# Reading an interface: a minibinder for a Lunatimonas HPt domain protein

The target is an HPt domain-containing protein from Lunatimonas, or possibly one domain of it: MDKPDRHEKIYDLINLEEISGGSNEFIEQMILLFLDQAENTMKGMKQALDTGNIREIRNLAHQLKPSVDNIRVEELGKTIRQVEDLAENRPNSSDLPHQVSLAMEQLAELVGQLKRDFSSLL

The starting design is a 90-residue minibinder: SLEKKLKELLKKIKEKVKKEGLDPREILKLLQRELWEFMKKEGYLGPEDEDDFVENFEDGFVFFSYEEMSPRQKEVLRLFFKYFKEAFSA

Computed backbone of the complex, before any changes:
């Protein structure tokens, strides 16, 4: 009796396939690039929260949007847009630190999935 | 025409890739910069999009959100990568 999958993918590659022209090599390089961006974003957001650097929070969220959209991570896409909106329009809201922490958690889960699925490249 | 301009652009990109011996990551960054410059020159980008590219490209992996692109922008992207694939096919 087959067990159901315990790890559901939160991303898909259809947009990357269109962007890369179907090249597996370019998709793999795009994933490696994204992993670098993701690690820097998590580090940068933690530091920006710790120092109250709202402008950097906004910039990191803004920069991450196209990357997350292109690998179709719907939940993180919603969270990162909320982070950007709060940083721009309601920087003193108590929701901003909460949404930044949530974005970091969602990003860490995504990074974990990508590292497992593309472990041969690491 | 758009088709003619894109094919000319990809010929120049192919020549640069060969001349400089670019690796796949360098090729990807070159493609994105050249596509962004083409779209800016040809009127496919608004002012907000222009600023986003510099910030996203330096740290990120693509210069714009595919899901948020207009139909006009998506057509340019699809044609660009179609002609890239044709130009770089064995």
């Amino acid at each position: 009796m087959d067990k159901p999958d315990r790890h559901e993918k939160i991303y898909d590659l259809i947009n990357l396939e269109e962007i890369s022209g179907g090249s597996n090599e370019f998709i793999e390089q795009m994933i490696l690039l994204f992993l670098d961006q993701a690690e820097n974003t998590m580090k940068g957001m933690k530091q920006a929260l710790d120092t109250g650097n709202i402008r950097e929070i906004r910039n990191l969220a803004h920069q991450l949007k196209p990357s997350v959209d292109n690998i179709r991570v719907e939940e993180l896409g919603k969270t990162i847009r909320q982070v950007e909106d709060l940083a721009e329009n309601r920087p003193n809201s108590s929701d901003l630190p909460h949404q930044v922490s949530l974005a970091m958690e969602q990003l860490a889960e995504l990074v974990g999935q990508l590292k497992r699925d593309f472990s041969s490249l690491l | 025409s758009l088709e003619k301009k894109l094919k000319e652009l990809l010929k120049k990109i192919k020549e640069k890739v060969k001349k400089e011996g670019l690796d796949p990551r360098e090729i990807l960054k070159l493609l994105q910069r050249e596509l962004w410059e083409f779209m800016k020159k040809e009127g496919y980008l608004g002012p907000e999009d222009e600023d986003d590219f510099v910030e996203n490209f330096e740290d990120g992996f693509v210069f714009f959100s595919y899901e948020e692109m207009s139909p006009r922008q998506k057509e340019v992207l699809r044609l660009f990568f179609k002609y890239f694939k044709e130009a770089f096919s064995a």

The site is mostly helical. Target Ile19, Phe26, Met30 and Leu33 form a hydrophobic patch, which the binder's second and third helices cover. A binder strand and the loop after it meet a more polar region around target Asn15, Glu18, Asp69, Asn70 and Arg72.

Nothing here is measured in a lab: the structures are computed, and so is every outcome. Each step makes one change to the binder and is compared with the reference, the best design so far.

## Step 1: Position 77

Binder Leu77, in the third helix, rests against target Ile19. Does tyrosine in place of Leu77 weaken binding? No, predicted binding looks unaffected, and the reference keeps leucine. Tyrosine meets the same target residue, so its ring probably offers a comparable nonpolar surface.

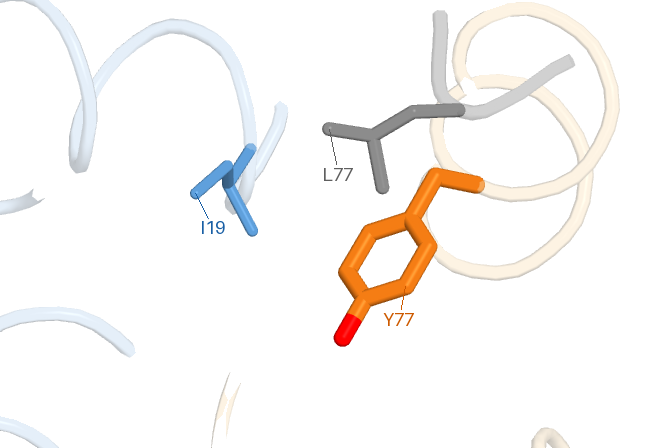
Tyrosine (orange) in place of Leu77 (gray), with target Ile19 (blue). Only one of the repeated predictions is pictured each time, with dashes for its possible hydrogen bonds; the text goes by what most predictions agree on, which may be fewer bonds.

## Step 2: Position 66

Binder loop residue Tyr66 lies against target Asn15 and Glu18, hydrogen-bonds to the latter, and makes a backbone hydrogen bond with target Asn70. Is arginine in place of Tyr66 good or bad for binding? Bad, by prediction, so tyrosine stays. The variant cannot be placed reliably on the target, leaving its contacts unknown. A flexible, charged chain may substitute poorly for a flat ring.

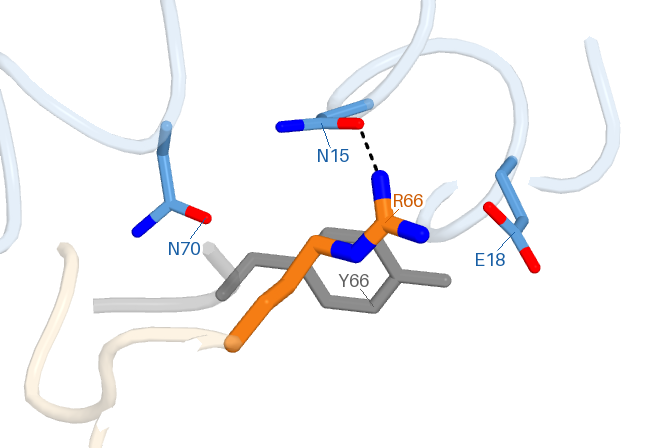
Arginine in place of Tyr66, with target Asn15, Glu18 and Asn70.

## Step 3: Position 68

Binder Glu68 forms a salt bridge with target Arg81 but sits near the like charge of target Asp69. Does aspartate in place of Glu68 make a better binder? No, it is predicted to be no different, and glutamate remains. The bridge disappears and the like charges stay close, while binder Glu55 gains a backbone hydrogen bond with target Gln63. Perhaps the bridge matters little, or the new bond offsets it.

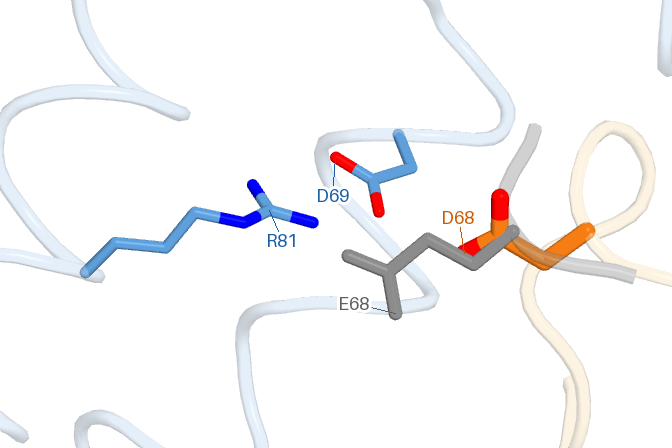
Aspartate in place of Glu68, with target Asp69 and Arg81.

## Step 4: Position 84

Binder Phe84, in the third helix, leans on target Phe26. Does alanine in place of Phe84 give a stronger binder than the reference, or a weaker one? A far stronger one, as modelled, and it becomes the reference.

Alanine still touches target Phe26. Elsewhere, binder Leu31, Val62 and Phe81 gain contact with target Phe26, Ile19 and Met30, respectively. The bulky ring likely props the surfaces apart, whereas a methyl group lets them close.

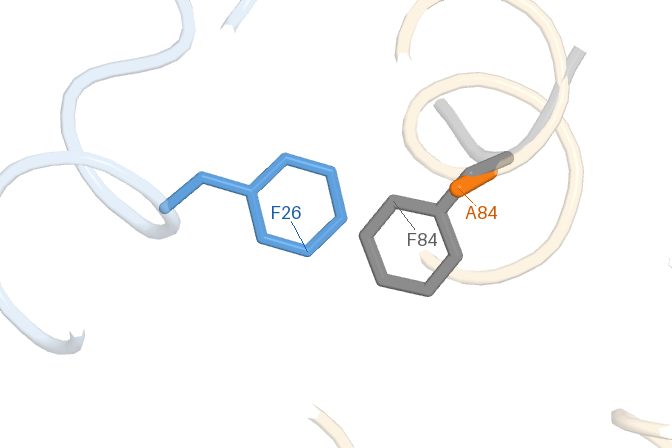
Alanine in place of Phe84, with target Phe26 and the old binder overlaid on the new pose.

## Step 5: Position 84

Binder Ala84 now sits against target Phe26. Does histidine in place of Ala84 weaken binding? Yes, predicted binding falls sharply, so alanine stays. Histidine finds no stable partner, and binder Leu31, Asn56 and Val62 lose their contacts with target Phe26, Pro66 and Ile19, respectively. Both rings fare much worse than alanine, suggesting that space is tight.

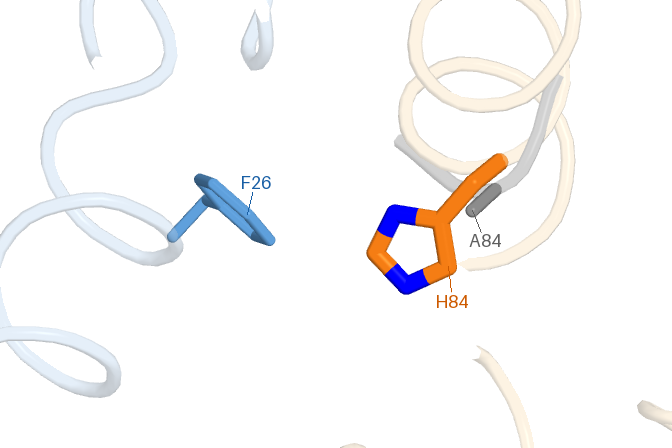
Histidine in place of Ala84, with target Phe26.

## Step 6: Position 61

In the reference, binder Phe61 reaches from the second strand to target Leu16, Met30, Leu33, Phe34, Ser67 and Asn70. Is threonine in place of Phe61 good or bad for binding? Good, the prediction says, and the change is carried forward.

Threonine touches only target Leu33. Binder Val54 gains target Gln63 and Pro66, and binder Arg25 gains a backbone hydrogen bond with target Gln29, while polar links to target Arg58 and His62 vanish. Threonine suits strands, and its smaller size may let the binder seat better overall.

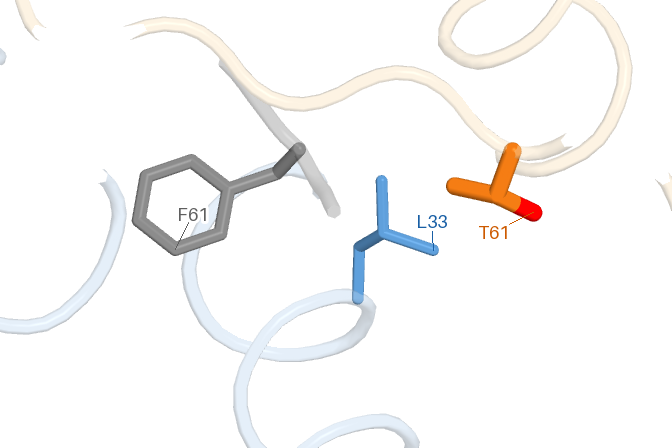
Threonine in place of Phe61, with target Leu33 and the old binder overlaid on the new pose.

## Step 7: Position 67

Binder loop residue Glu67 hydrogen-bonds to target Asn15 and forms a salt bridge with target Arg72. Does aspartate in place of Glu67 make a better binder? No, a worse one is predicted, and glutamate is kept. The hydrogen bond survives but the bridge goes, as do contacts of binder Phe57 and Thr61 with target Asn40 and Leu33. Aspartate has the same charge but probably lacks the reach.

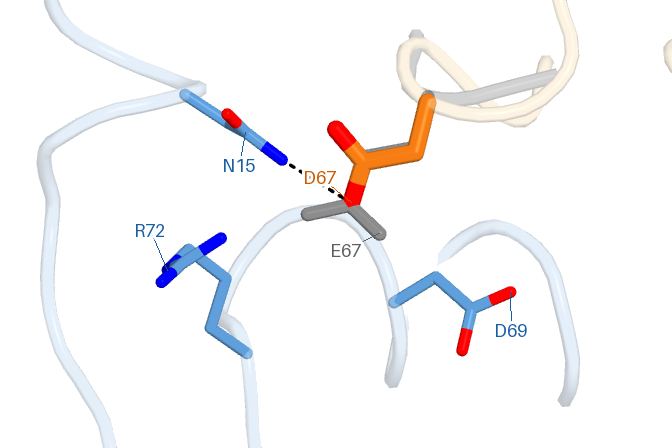
Aspartate in place of Glu67, with target Asn15, Asp69 and Arg72.

## Step 8: Position 65

Binder loop residue Ser65 nestles against target Pro66. With leucine in place of Ser65, is the binder stronger or weaker than the reference? Far weaker, as computed, so serine stays. Leucine touches target Pro66 and Asp69, but binder Val54 and Asn56 lose contacts around target Gln63 and Pro66, where binder Glu55 and Phe57 gain them. The added bulk seems to displace the first strand.

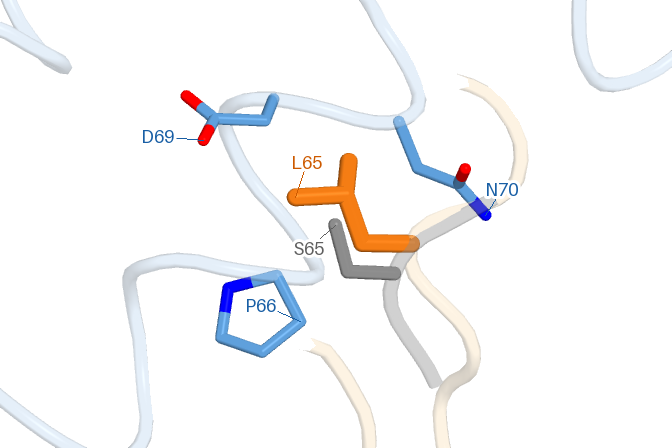
Leucine in place of Ser65, with target Pro66, Asp69 and Asn70.

## Step 9: Position 56

Binder Asn56, on the first strand, touches target Gln63. Does tyrosine in place of Asn56 weaken binding? Yes, it is predicted to, and the change is dropped. Tyrosine makes no lasting target contact. Binder Val54 yields target Gln63 and Pro66 to binder Glu55, which also hydrogen-bonds to target His62, and binder Phe57 leaves target Asn40. The strand apparently shifts to a less favorable position.

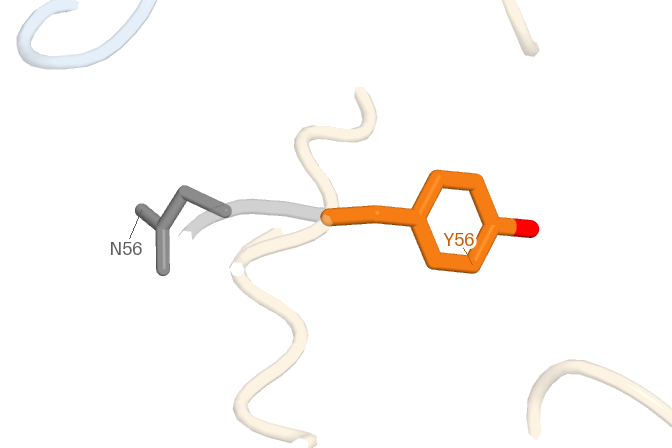
Tyrosine in place of Asn56, with the old binder overlaid on the new pose.

## Step 10: Position 56

The reference still has Asn56 against target Gln63. Is leucine in place of Asn56 good or bad for binding? Bad, as modelled, so asparagine remains. Leucine holds no consistent contact, and its neighbors rearrange just as they do with tyrosine. Since leucine is close to asparagine in size, the missing polar amide or different backbone preferences may matter more than bulk.

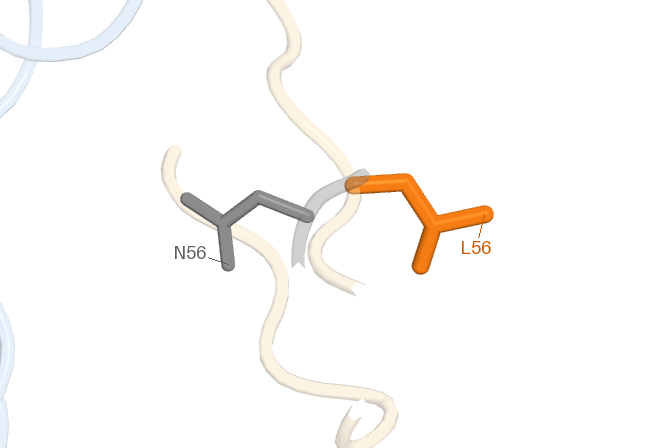
Leucine in place of Asn56, with the old binder overlaid on the new pose.

## Step 11: Position 28

Binder Leu28, in the second helix, meets target Gln29 and Met30. Does phenylalanine in place of Leu28 make a better binder? No, a worse one by prediction, and leucine stays. The ring adds target Phe26 and Leu33, but binder Pro24 loses target Gln29 and binder Phe81 loses target Met30. It probably gains its contacts by crowding out its neighbors.

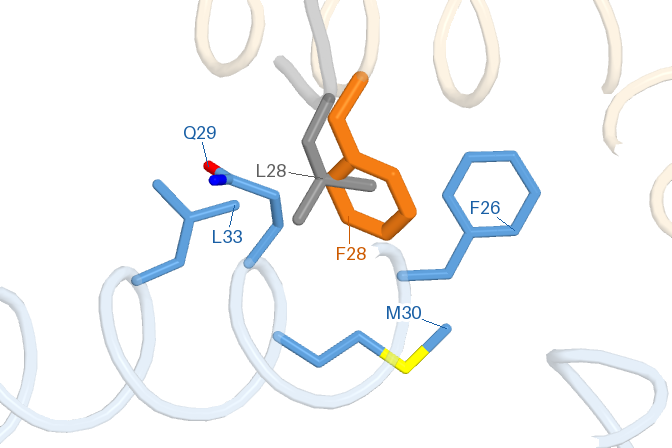
Phenylalanine in place of Leu28, with target Phe26, Gln29, Met30 and Leu33.

## Step 12: Position 65

Binder Ser65 rests on target Pro66. Is the variant with glutamine in place of Ser65 a stronger or a weaker binder than the reference? It is expected to be weaker, and is set aside. Glutamine keeps that contact and hydrogen-bonds to target Asp69. Binder Phe81 gains target Ser20, but binder Asn56 loses target Gln63. As with leucine, size is the likely problem, though a polar chain appears less disruptive.

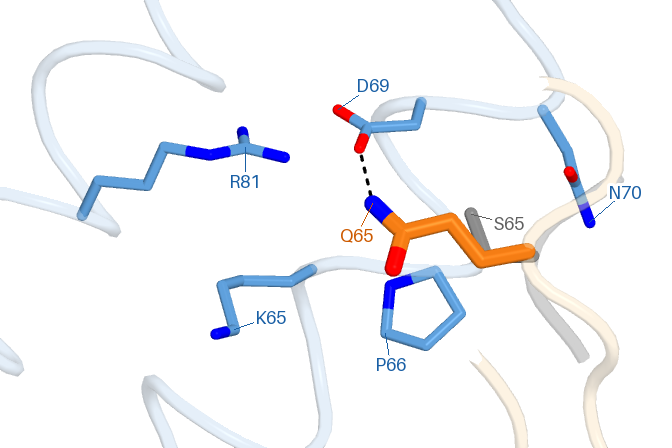
Glutamine in place of Ser65, with target Lys65, Pro66, Asp69, Asn70 and Arg81.

## Step 13: Position 81

Binder Phe81, in the third helix, spans target Ile19, Phe26 and Met30. Does methionine in place of Phe81 weaken binding? Yes, in the prediction it does, so phenylalanine is kept. Methionine touches target Ser20 and Phe26 but misses target Ile19 and Met30, and binder Arg78 parts from target Glu18. A broad, rigid ring likely covers this patch better than a slender chain.

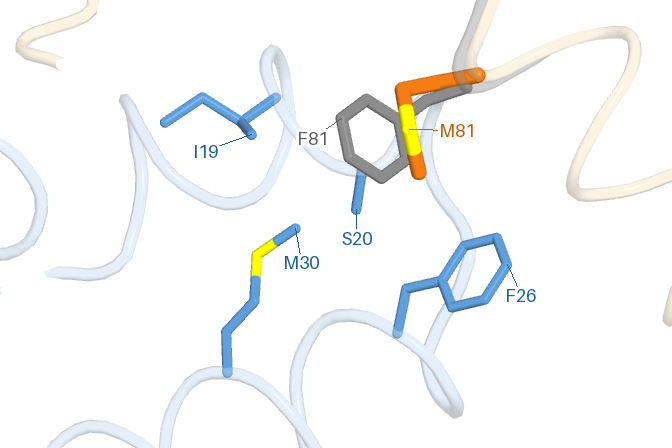
Methionine in place of Phe81, with target Ile19, Ser20, Phe26 and Met30.

## Step 14: Position 66

Binder Tyr66 now lies against target Asn15, Glu18 and Ile19, with its hydrogen bonds intact. Is lysine in place of Tyr66 good or bad for binding? Very bad, as computed, and tyrosine stays. No trustworthy bound arrangement emerges. With arginine also faring worse, a positive charge near target Glu18 seems unable to replace tyrosine's ring and hydroxyl.

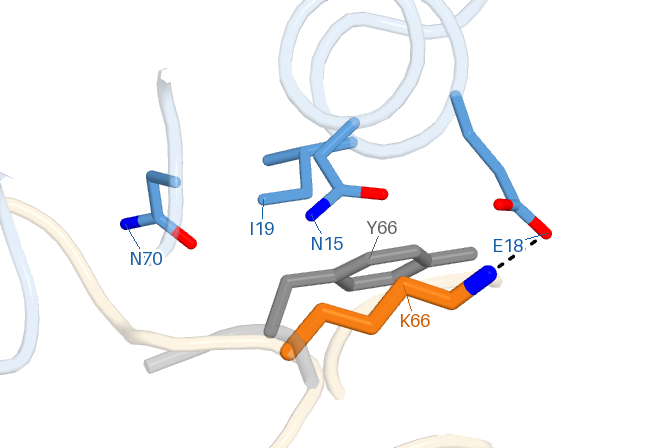
Lysine in place of Tyr66, with target Asn15, Glu18, Ile19 and Asn70.

## Step 15: Position 77

Binder Leu77 still touches target Ile19. Does arginine in place of Leu77 make a better binder? No, a far worse one is predicted, so leucine remains. The binder's placement is too uncertain to read contacts from. Since uncharged tyrosine is tolerated in step 1, the cost plausibly comes from burying a charge against a hydrophobic surface.

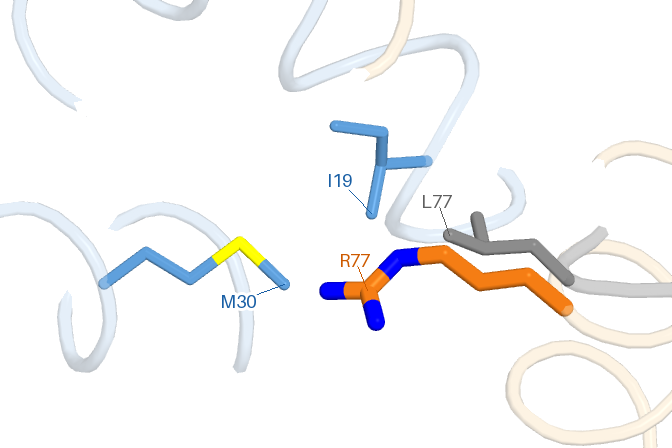
Arginine in place of Leu77, with target Ile19 and Met30.

## Step 16: Position 57

Binder loop residue Phe57 lies on target Gln37 and Asn40. Does glutamate in place of Phe57 give a stronger or a weaker binder? A stronger one, as modelled, which becomes the reference. Glutamate only grazes target Gln63, while binder Arg25 gains target Leu32 and binder Thr61 loses target Leu33. These contacts do not clearly explain the gain, though a water-loving residue may suit the polar surroundings.

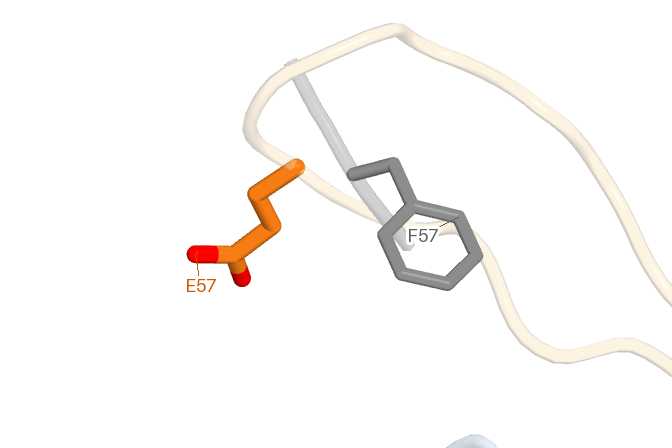
Glutamate in place of Phe57, with the old binder overlaid on the new pose.

## Step 17: Position 64

Binder Phe64, on the second strand, touches target Ile19 and makes a backbone hydrogen bond with target Asn70. Does tyrosine in place of Phe64 weaken binding? Yes, predicted binding drops, and phenylalanine stays. Both interactions persist and binder Thr61 regains target Leu33, so the contacts leave the loss unexplained. The added hydroxyl may be costly to bury.

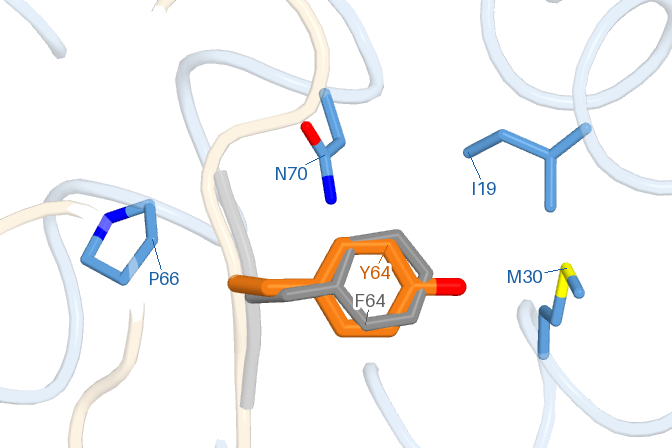
Tyrosine in place of Phe64, with target Ile19, Met30, Pro66 and Asn70.

## Step 18: Position 52

Binder loop residue Asp52 has no consistent target contact in the reference. Is leucine in place of Asp52 good or bad for binding? Good, by prediction, and the change is carried forward. Leucine also lacks a stable partner, but binder Asp51 now meets target His62 and binder Thr61 meets target Leu33. The benefit is probably indirect, perhaps through the loop's shape or its reduced negative charge.

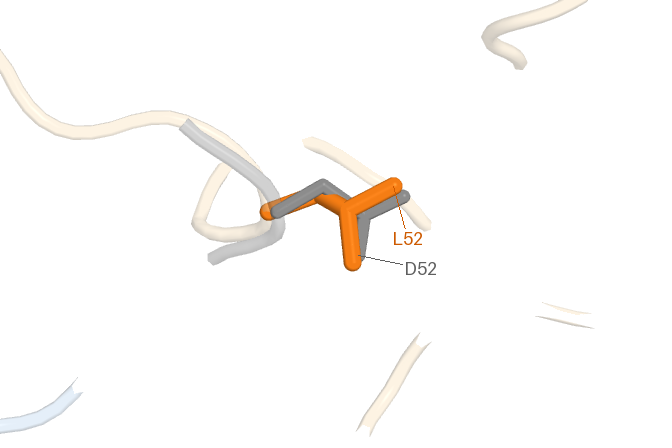
Leucine in place of Asp52.

## Step 19: Position 80

Binder Phe80, in the third helix, makes no lasting contact with the target. Does tyrosine in place of Phe80 make a better binder? No, predicted binding is about the same, and the reference stands. Tyrosine does not engage the target either, which likely explains why the hydroxyl matters little.

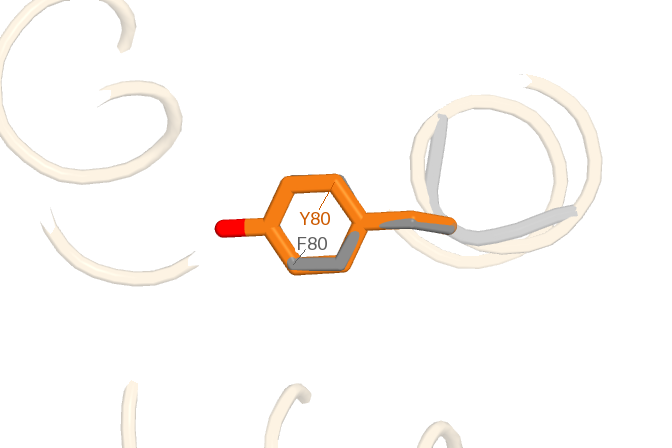
Tyrosine in place of Phe80.

## The best design

The step 18 variant ranks highest and is predicted to bind far better than the starting design. It has leucine in place of Asp52, glutamate in place of Phe57, threonine in place of Phe61 and alanine in place of Phe84.

Its sequence is: SLEKKLKELLKKIKEKVKKEGLDPREILKLLQRELWEFMKKEGYLGPEDEDLFVENEEDGTVFFSYEEMSPRQKEVLRLFFKYAKEAFSA

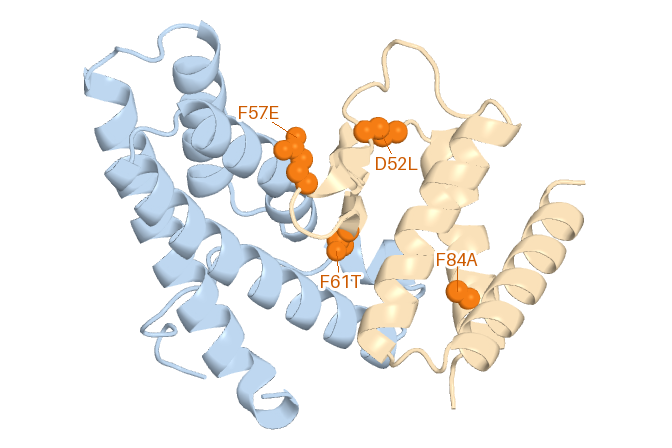
The whole final complex, with the target pale blue, the binder pale orange and the side chains that differ from the start as orange spheres.

## What this target wants from a binder

The predictions favor closely fitted hydrophobic cover over target Ile19, Phe26, Met30 and Leu33. On the binder, that means leucine at 28, phenylalanine at 64 and 81, leucine or tyrosine at 77, and a small alanine at 84.

At the polar region, they favor binder Tyr66 against target Asn15 and Glu18, and binder Glu67, long enough to reach target Arg72. Backbone hydrogen bonds join binder positions 64 and 66 to target Asn70. Binder Ser65, Asn56 and Thr61 are preferred over the larger or greasier alternatives tried. Binder Glu57 and Leu52 also help in the predictions, apparently without much direct contact.

The predictions disfavor rings at binder positions 28, 61 and 84, extra bulk at 65, a hydroxyl on the ring at 64, and positive charge at 66 or 77. They also caution against enlarging a side chain just to touch more of the target, since its neighbors may lose their fit.